An arginine projected from a helix on the target, the receptor-interacting serine/threonine-protein kinase 1 of Holothuria leucospilota, and three polar side chains of a 118-residue nanobody converged on it. Every structure and every change in binding described here was predicted by a computational model, and none was observed in an experiment.

The target sequence, possibly a single domain of the protein: MEIVKDKDLLDLSKRIAAEWEFVARYLTIEEAQINIFKKDYDHTRERIYQMLLFWKKEKGNGATYRVLTQALRQSERNDLADDLSLRQGNMGIIL

The starting nanobody: QVKLEESGGGLVQAGGSLRLSCAASGSISSIYIMGWFRQAPGKEREFVADIGWIVGTTYYADSVKGRFTIYRDNYKNTVYLQMNSLKPEDTAVYYCNALLKRNYDEYWGQGTQVTVSS

A model of the two together, with the target as the first chain:
């Protein structure tokens, strides 16, 4: 399974909204770490991007599109999950 | 550790239906995602469908969308794949797959053969 690219995490961070905490929980990030993100980052987009980067670094080879898309679906963001699935191997569709 | 046992494969005519089962045992409270992959002779193993274990959200490969349905039975710790409108190109060994929460450790069943005759 393909590991998510940093570019895709950056683009995703601009589109996740209030549900970012649910996304973090479905990615199995612990509550203590979620609270650290809230404290350390004032700007929501930067906070979300740093959360996604933390997840990728912590999970290594397990930080795949399959895992991330499922977390997005469980957070009721099928739209983001579908878009992310199209980016897998395709470097994103500009159209 | 998680153990996965598939069943329900067999021979079926095109247009027919089969239901595959995958029973999970062991450290089942750790499961994050379960799903199905398949491998036809001479081809790479390909994704078919998965289901998130926390909320039960599903996702399907384009080639099976609308024909296959993945669902779970929490009491039996079993995931099912209902395969309708089967085609000869669905012929493959179907593998159950599980990812665990903590480190996304991956487990596979031994596979079950599905053969669709024209």

Residues are numbered sequentially along each chain, without an antibody numbering scheme. The target's arginine, Arg66, formed salt bridges with binder Asp50 and Glu106 and a hydrogen bond with binder Asn97. The nanobody's three binding loops spread around it: CDR1 over target Tyr26, Val67 and Gln70, CDR2 along Gln70, Arg73 and Gln74, and CDR3 out to Trp55 and Lys59. A script chose the mutations, and each candidate was built on and compared with the baseline, the best design up to that point.

## Candidate 1: Tyr32 and Ile54

The p.Tyr32Asp/p.Ile54Thr variant lost much of its predicted affinity. In CDR1, Tyr32 had rested against target Tyr26 and Val67 and hydrogen-bonded to the Tyr26 backbone. In CDR2, Ile54 had also leaned on Tyr26, with a backbone hydrogen bond to target Gln74. The variant could not be placed reliably on the target. Its smaller, more polar side chains probably gave up nonpolar contact, though their effects could not be separated.

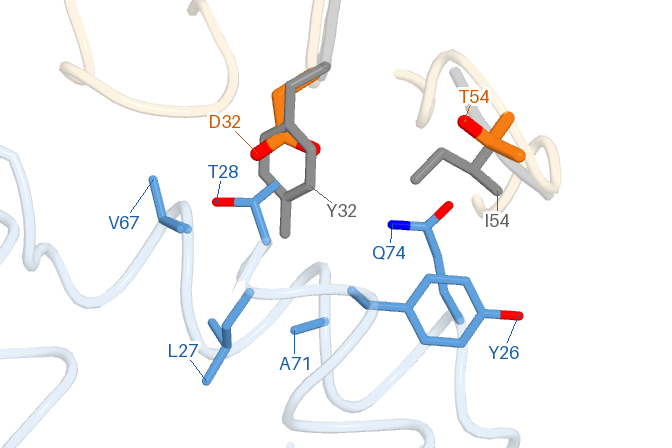
The p.Tyr32Asp/p.Ile54Thr variant laid onto the baseline pose, with old side chains in gray, new ones in orange and target residues, including Tyr26, Val67 and Gln74, in blue. Dashes in these pictures mark polar contacts in a single prediction; the text follows the consensus of the predictions, so the two can differ.

## Candidate 2: Tyr32, Leu99 and Tyr104

Modeling suggested that p.Tyr32Ile/p.Leu99Tyr/p.Tyr104Ile greatly loosened binding. In CDR3, Leu99 had lain against target Arg66, while Tyr104 had covered target Trp55, Lys59, Gly62 and Val67 and hydrogen-bonded to Trp55 and the Leu27 backbone. No dependable complex emerged. Removing two broad aromatic faces, crowding the arginine with a new ring, or both could have been responsible.

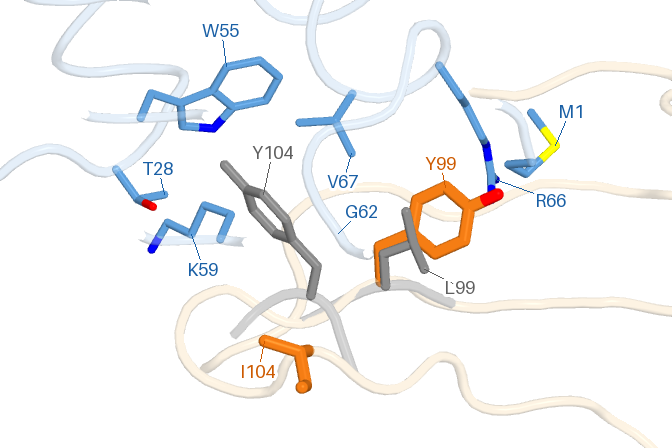
The p.Leu99Tyr/p.Tyr104Ile mutations laid onto the baseline pose, near target Trp55, Lys59, Arg66 and Val67.

## Candidate 3: Asp50, Ile54 and Thr57

The p.Asp50Asn/p.Ile54Trp/p.Thr57Glu variant was expected to bind far less tightly than the baseline. These CDR2 mutations removed a charge paired with target Arg66, added bulk beside target Tyr26, and replaced a threonine that had hydrogen-bonded to target Gln70 and touched Arg73 and Gln74. Loss of the salt bridge was one plausible cause, but the binding arrangement was too uncertain to show new contacts.

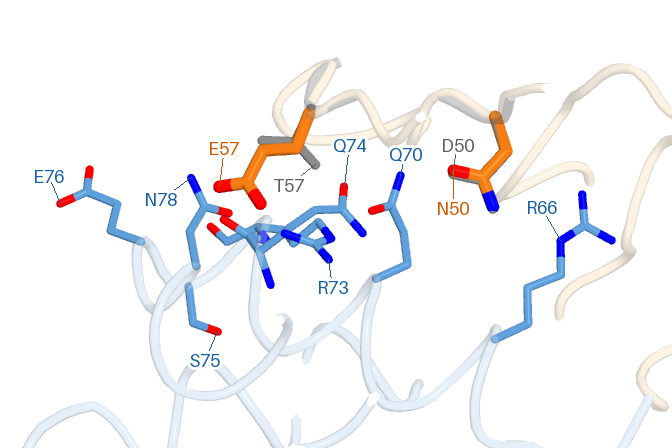
The p.Asp50Asn/p.Thr57Glu mutations laid onto the baseline pose, near target Arg66, Gln70, Arg73 and Gln74.

## Candidate 4: Tyr104

The p.Tyr104Phe mutation made predicted binding essentially no different. Without the hydroxyl, the hydrogen bonds to target Leu27 and Trp55 disappeared, as did one from binder Thr57 to target Gln70. The ring nevertheless kept its packing partners and added target Thr28, suggesting that it mattered more than the hydroxyl. Interfacial hydrogen bonds often yield little net gain because they replace bonds to water. The baseline was retained.

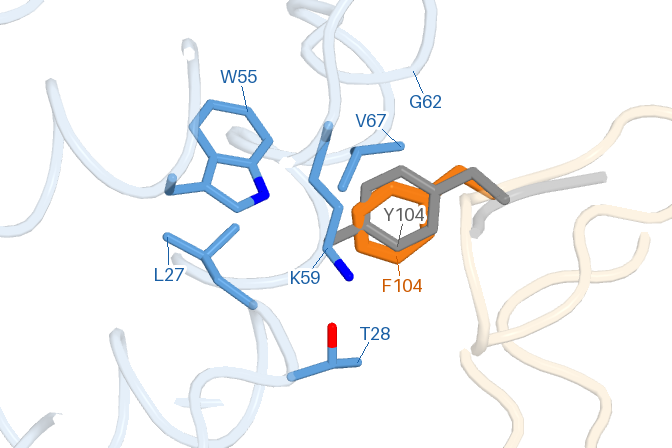
The p.Tyr104Phe mutation among target Leu27, Thr28, Trp55, Lys59, Gly62 and Val67.

## Candidate 5: Arg102

With p.Arg102Pro introduced, the computed affinity rose. This CDR3 residue hydrogen-bonded to target Lys59 through its backbone both before and after. Proline restricts backbone rotation, so it may have held the loop in a shape suited to binding. Elsewhere, binder Tyr32 left target Tyr26 and bonded to the Ala71 backbone, and framework Phe37 lost contact with target Met1. This candidate became the baseline.

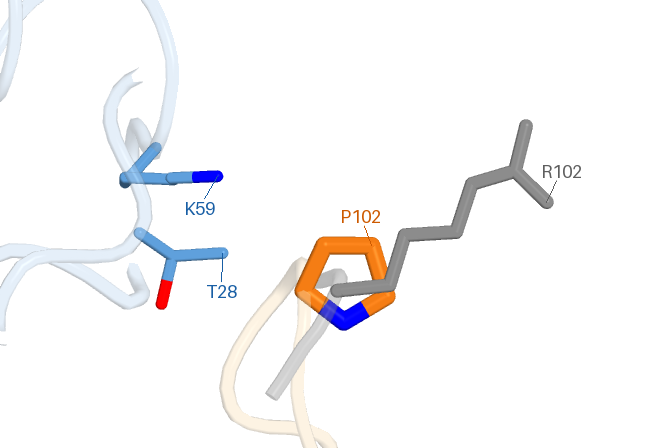
The p.Arg102Pro mutation beside target Thr28 and Lys59.

## Candidate 6: Val55

The p.Val55Leu variant roughly kept its predicted affinity. Val55, in CDR2, had touched target Tyr26 and Gln74 and made a backbone hydrogen bond to the latter. Leucine retained only the Tyr26 contact, while binder Tyr32 settled against target Gln70. The lost contacts were apparently minor or compensated, and the mutation was not carried forward.

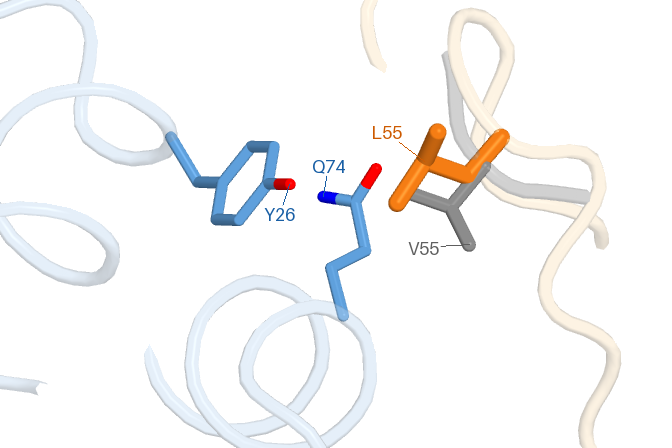
The p.Val55Leu mutation beside target Tyr26 and Gln74.

## Candidate 7: Val55 again

The modeled complex suggested that p.Val55Gln left binding about unchanged. Glutamine preserved the valine's contacts and added a hydrogen bond to target Tyr26, perhaps only repaying the cost of stripping water from its amide. The position thus seemed to accept polar and nonpolar side chains alike. Valine stayed.

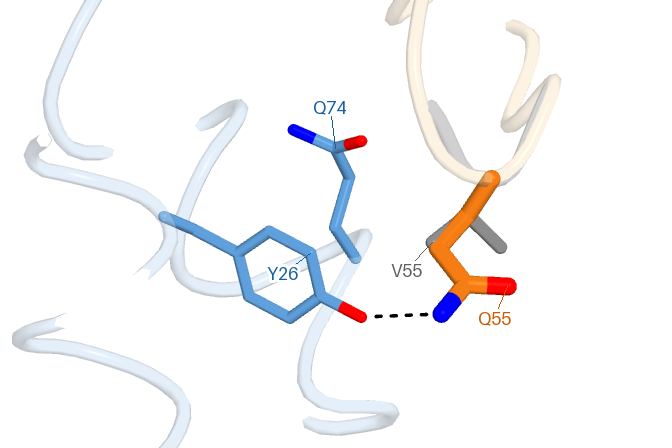
The p.Val55Gln mutation beside target Tyr26 and Gln74.

## Candidate 8: Glu106

The p.Glu106Phe variant was expected to bind much less tightly than the baseline. Glu106, in CDR3, only grazed target Arg66 in this baseline, although the two had formed a salt bridge at the start. With phenylalanine, no trustworthy pose was found. So slight a contact hardly explained the loss, but charges attract over a distance, and a bulky neutral ring may have fitted poorly.

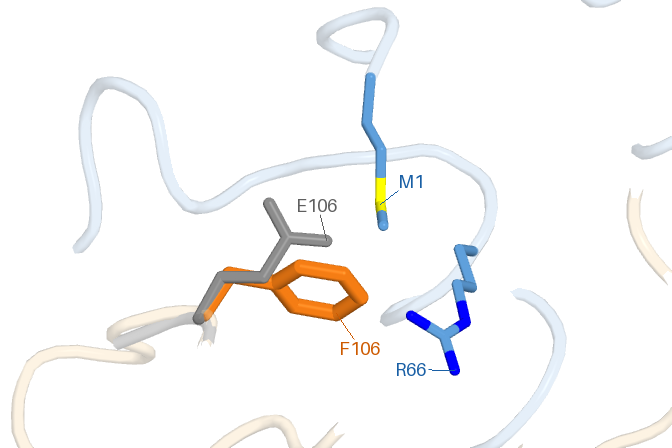
The p.Glu106Phe variant laid onto the baseline pose, near target Met1 and Arg66.

## Candidate 9: Leu99 and Tyr104

The p.Leu99Ile/p.Tyr104Phe pair made predicted binding stronger. Leu99 had merely brushed target Arg66 and Val67, whereas isoleucine, branched nearer the backbone, packed against both. Phe104 traded the tyrosine's hydrogen bonds for packing with target Leu27 and Thr28. Binder Glu106 regained its salt bridge to Arg66, and binder Tyr32 met target Gln70. Because p.Tyr104Phe alone had been neutral on an earlier baseline, the gain probably came from isoleucine or from the combination. Both mutations entered the baseline.

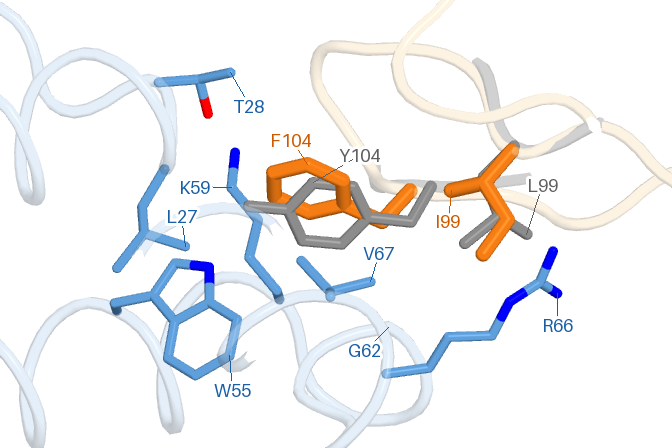
The p.Leu99Ile/p.Tyr104Phe mutations among target Leu27, Thr28, Trp55, Arg66 and Val67.

## Candidate 10: Asn97 and Ile99

With p.Asn97Arg/p.Ile99Met introduced, the computed affinity fell sharply. In CDR3, Asn97 had hydrogen-bonded to target Arg66, and Ile99 had fitted against Arg66 and Val67. The variant's position on the target was unresolved. A long cationic side chain might have repelled Arg66, although the flexible methionine could also have contributed.

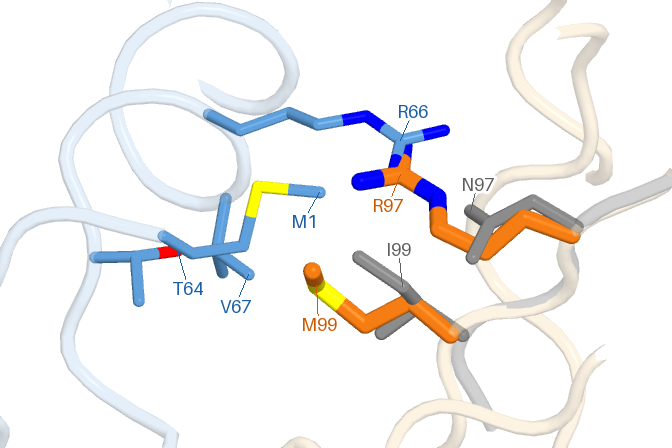
The p.Asn97Arg/p.Ile99Met variant laid onto the baseline pose, near target Arg66 and Val67.

## Candidate 11: Ile51, Ile54 and Asn103

The p.Ile51Ser/p.Ile54Val/p.Asn103Pro variant suffered a large loss of predicted affinity. All three original residues had made only glancing contacts: Ile51 and Ile54 in CDR2 with target Gln70 and Gln74, respectively, and Asn103 in CDR3 with target Lys59 and Gly62. These did not explain the result, and no reliable complex was obtained. A change in loop shape or internal packing was possible.

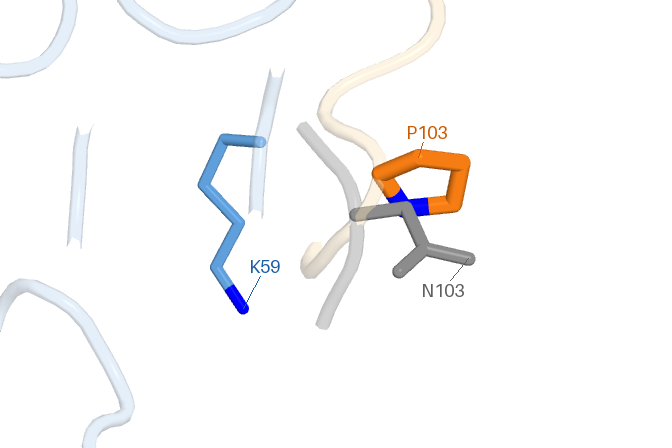
The p.Asn103Pro mutation beside target Lys59.

## Candidate 12: Asn103

The modeled complex suggested that p.Asn103His did not appreciably change binding. Histidine skimmed target Lys59 and Gly62 just as asparagine had, consistent with a side chain at the margin of the interface. The baseline stood.

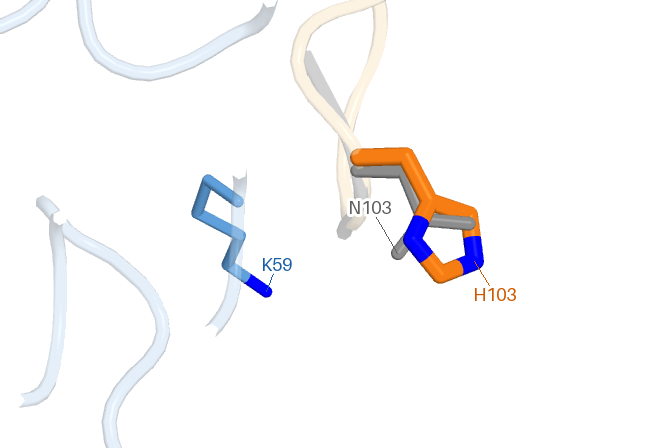
The p.Asn103His mutation beside target Lys59.

## Candidate 13: Gly35 and Ile51

The p.Gly35Gln/p.Ile51Ser variant was expected to bind far more weakly than the baseline. Gly35 in CDR1 had scarcely reached target Arg66, and Ile51 had scarcely reached target Gln70, so direct contacts offered little explanation. The variant had no well-defined pose. Glutamine may have lacked room, or serine may have undermined CDR2. Both candidates carrying p.Ile51Ser fared badly, but neither isolated it.

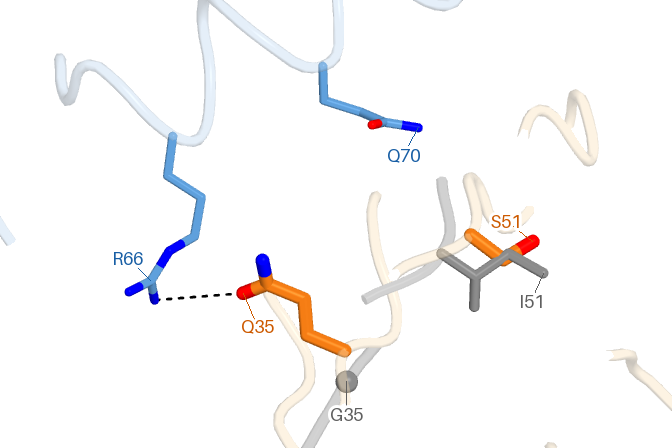
The p.Gly35Gln/p.Ile51Ser mutations near target Arg66 and Gln70.

## Candidate 14: Asn103 again

The p.Asn103Arg mutation made no clear difference to predicted binding. Arginine kept the faint contacts with target Lys59 and Gly62 and just reached target Glu58, without forming a salt bridge. Mere proximity to an opposite charge apparently added little, and the baseline was unchanged.

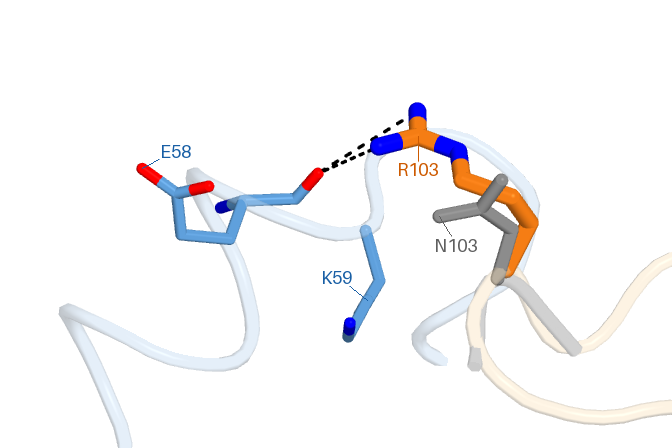
The p.Asn103Arg mutation beside target Glu58 and Lys59.

## Candidate 15: Gly52

With p.Gly52Asp introduced, the computed affinity dropped steeply. Gly52, in CDR2, had hardly touched target Gln70 and Gln74, whereas aspartate packed against and hydrogen-bonded to both. However, binder Val55 lost target Tyr26, and binder Thr57 lost its backbone bond to Gln70 and its contact with target Arg73. The added side chain seemed to displace its neighbors, and burying its charge may have imposed a further cost.

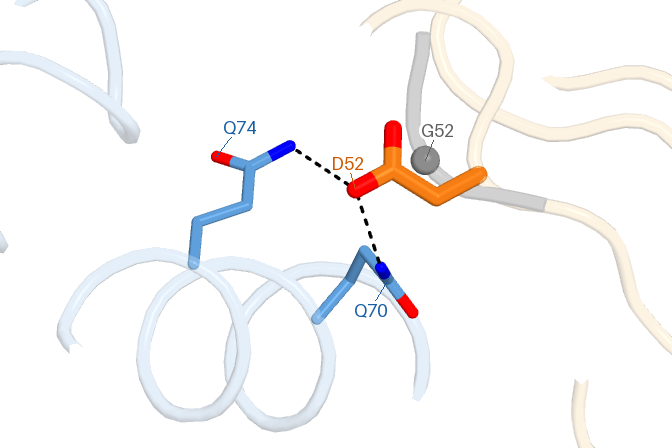
The p.Gly52Asp mutation beside target Gln70 and Gln74.

## Candidate 16: Tyr32, Phe104 and Glu106

The p.Tyr32Phe/p.Phe104Tyr/p.Glu106Asp variant lost a great deal of predicted affinity. Phe32 lay against target Tyr26 and Val67 but lacked the tyrosine's hydrogen bonds to the Val67 and Ala71 backbones. The shorter Asp106 gave up the salt bridge to target Arg66 and barely reached Met1. Tyr104 recovered its bonds to target Leu27 and Trp55, and binder Asp50 and Ile54 gained bonds to target Gln70 and Gln74. Since the two rings had been interchangeable at 104 earlier, positions 32 and 106 were the likelier sources of the loss.

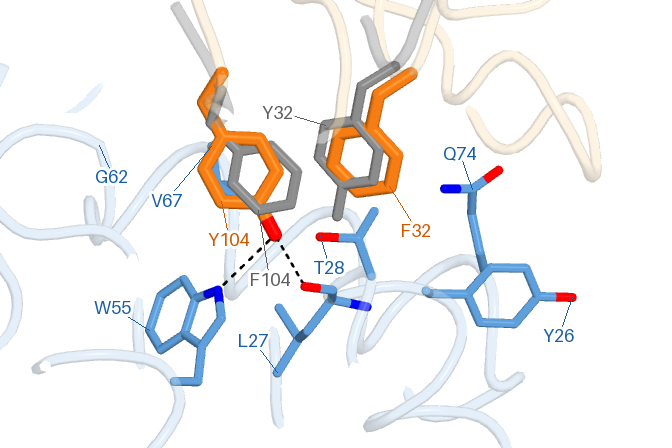
The p.Tyr32Phe/p.Phe104Tyr mutations among target Tyr26, Leu27, Trp55 and Val67.

## Candidate 17: Ile33, Thr57 and Asn103

The modeled complex suggested that p.Ile33Leu/p.Thr57Val/p.Asn103Arg tightened binding. In CDR1, Leu33 rested on target Arg66 and Gln70 as isoleucine had. Val57 kept the backbone bond to Gln70 and the contact with target Arg73 and, with a methyl in place of a hydroxyl, also packed against Gln74. Arg103 remained peripheral and had been neutral alone. A better nonpolar fit at 33, 57 or both was therefore plausible. All three mutations passed into the baseline.

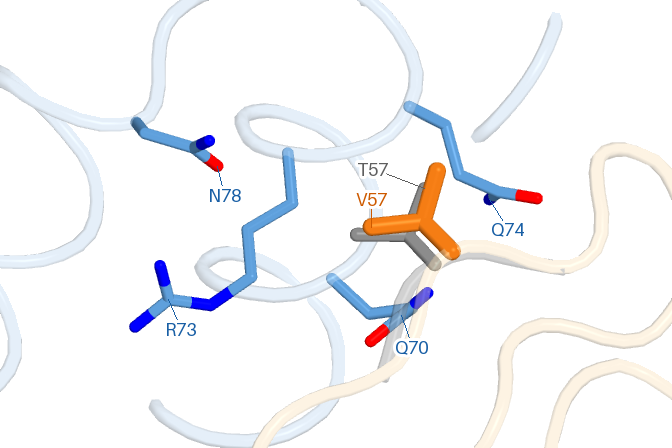
The p.Thr57Val mutation beside target Gln70, Arg73 and Gln74.

## Candidate 18: Tyr32

The p.Tyr32Pro variant was expected to bind far less tightly than the baseline. Tyr32 had packed against target Val67 and Gln70 and hydrogen-bonded to the Val67 and Ala71 backbones, whereas the variant could not be positioned with confidence. Proline offered neither an aromatic face nor a hydroxyl, and it may also have distorted CDR1.

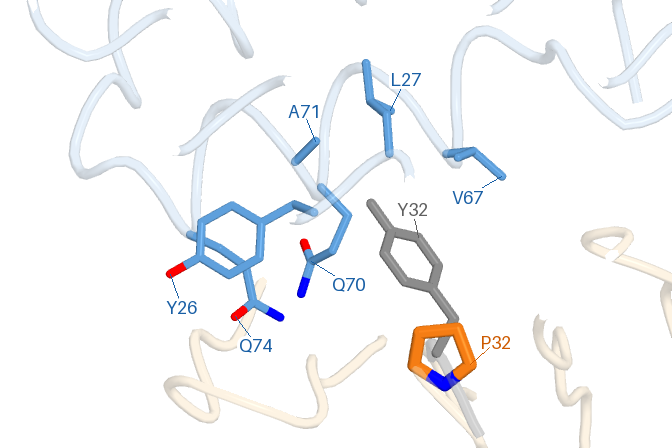
The p.Tyr32Pro mutation near target Tyr26, Val67, Gln70 and Ala71.

## Candidate 19: Leu33

The p.Leu33Glu mutation made predicted binding much weaker. Where leucine had simply packed, glutamate formed a salt bridge with target Arg66 and a hydrogen bond with Gln70. Yet binder Asp50 lost its own bridge to Arg66, and binder Val57 lost its backbone bond to Gln70. The extra carboxylate probably competed for an arginine that already had partners, while costing more to desolvate than leucine.

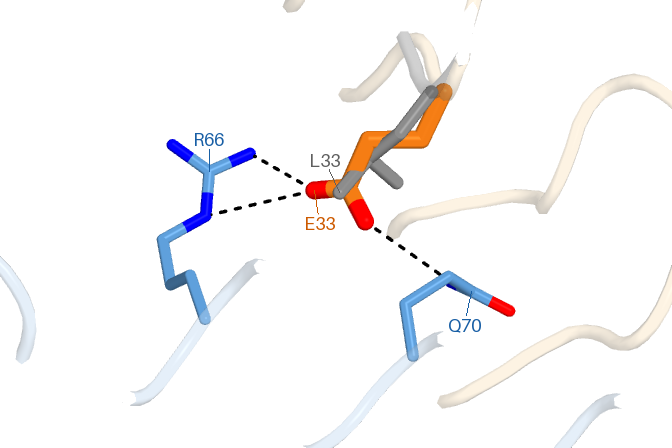
The p.Leu33Glu mutation beside target Arg66 and Gln70.

## The resulting interface

The best design was candidate 17, which carried p.Ile33Leu/p.Thr57Val/p.Leu99Ile/p.Arg102Pro/p.Asn103Arg/p.Tyr104Phe relative to the start. It was predicted to bind far better than the starting nanobody, and its interface was modeled with confidence.

Its sequence: QVKLEESGGGLVQAGGSLRLSCAASGSISSIYLMGWFRQAPGKEREFVADIGWIVGVTYYADSVKGRFTIYRDNYKNTVYLQMNSLKPEDTAVYYCNAILKPRFDEYWGQGTQVTVSS

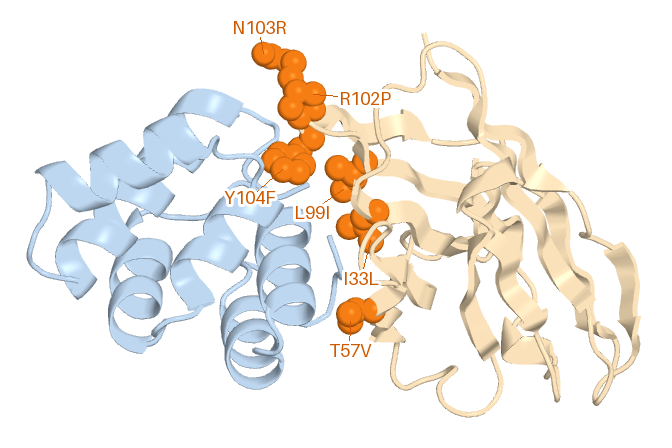
The whole final complex, with the target in pale blue, the binder in pale orange and the side chains that differ from the start as orange spheres.

The predictions favored a binder that surrounded target Arg66 with two carboxylates, Asp50 and Glu106, a neutral hydrogen-bond partner, Asn97, and aliphatic side chains at 33 and 99. They also favored two aromatic residues flanking target Val67: tyrosine at binder position 32, bonded to the target backbone, and phenylalanine or tyrosine at 104, against target Trp55. Along target Gln70, Arg73 and Gln74, the preferred CDR2 had glycine at 52 and a compact branched residue at 57. Proline suited CDR3 position 102, where the backbone made the contact, while 55 and 103 tolerated several side chains.

The predictions disfavored proline at 32, an aromatic ring in place of Glu106, and new carboxylates at 33 or 52, whose added bonds came at the expense of existing ones. On the weaker evidence of combined mutations, they also argued against neutralizing Asp50, shortening Glu106, replacing Ile51 with serine, removing the ring at 104, or crowding target Arg66 with bulk or positive charge.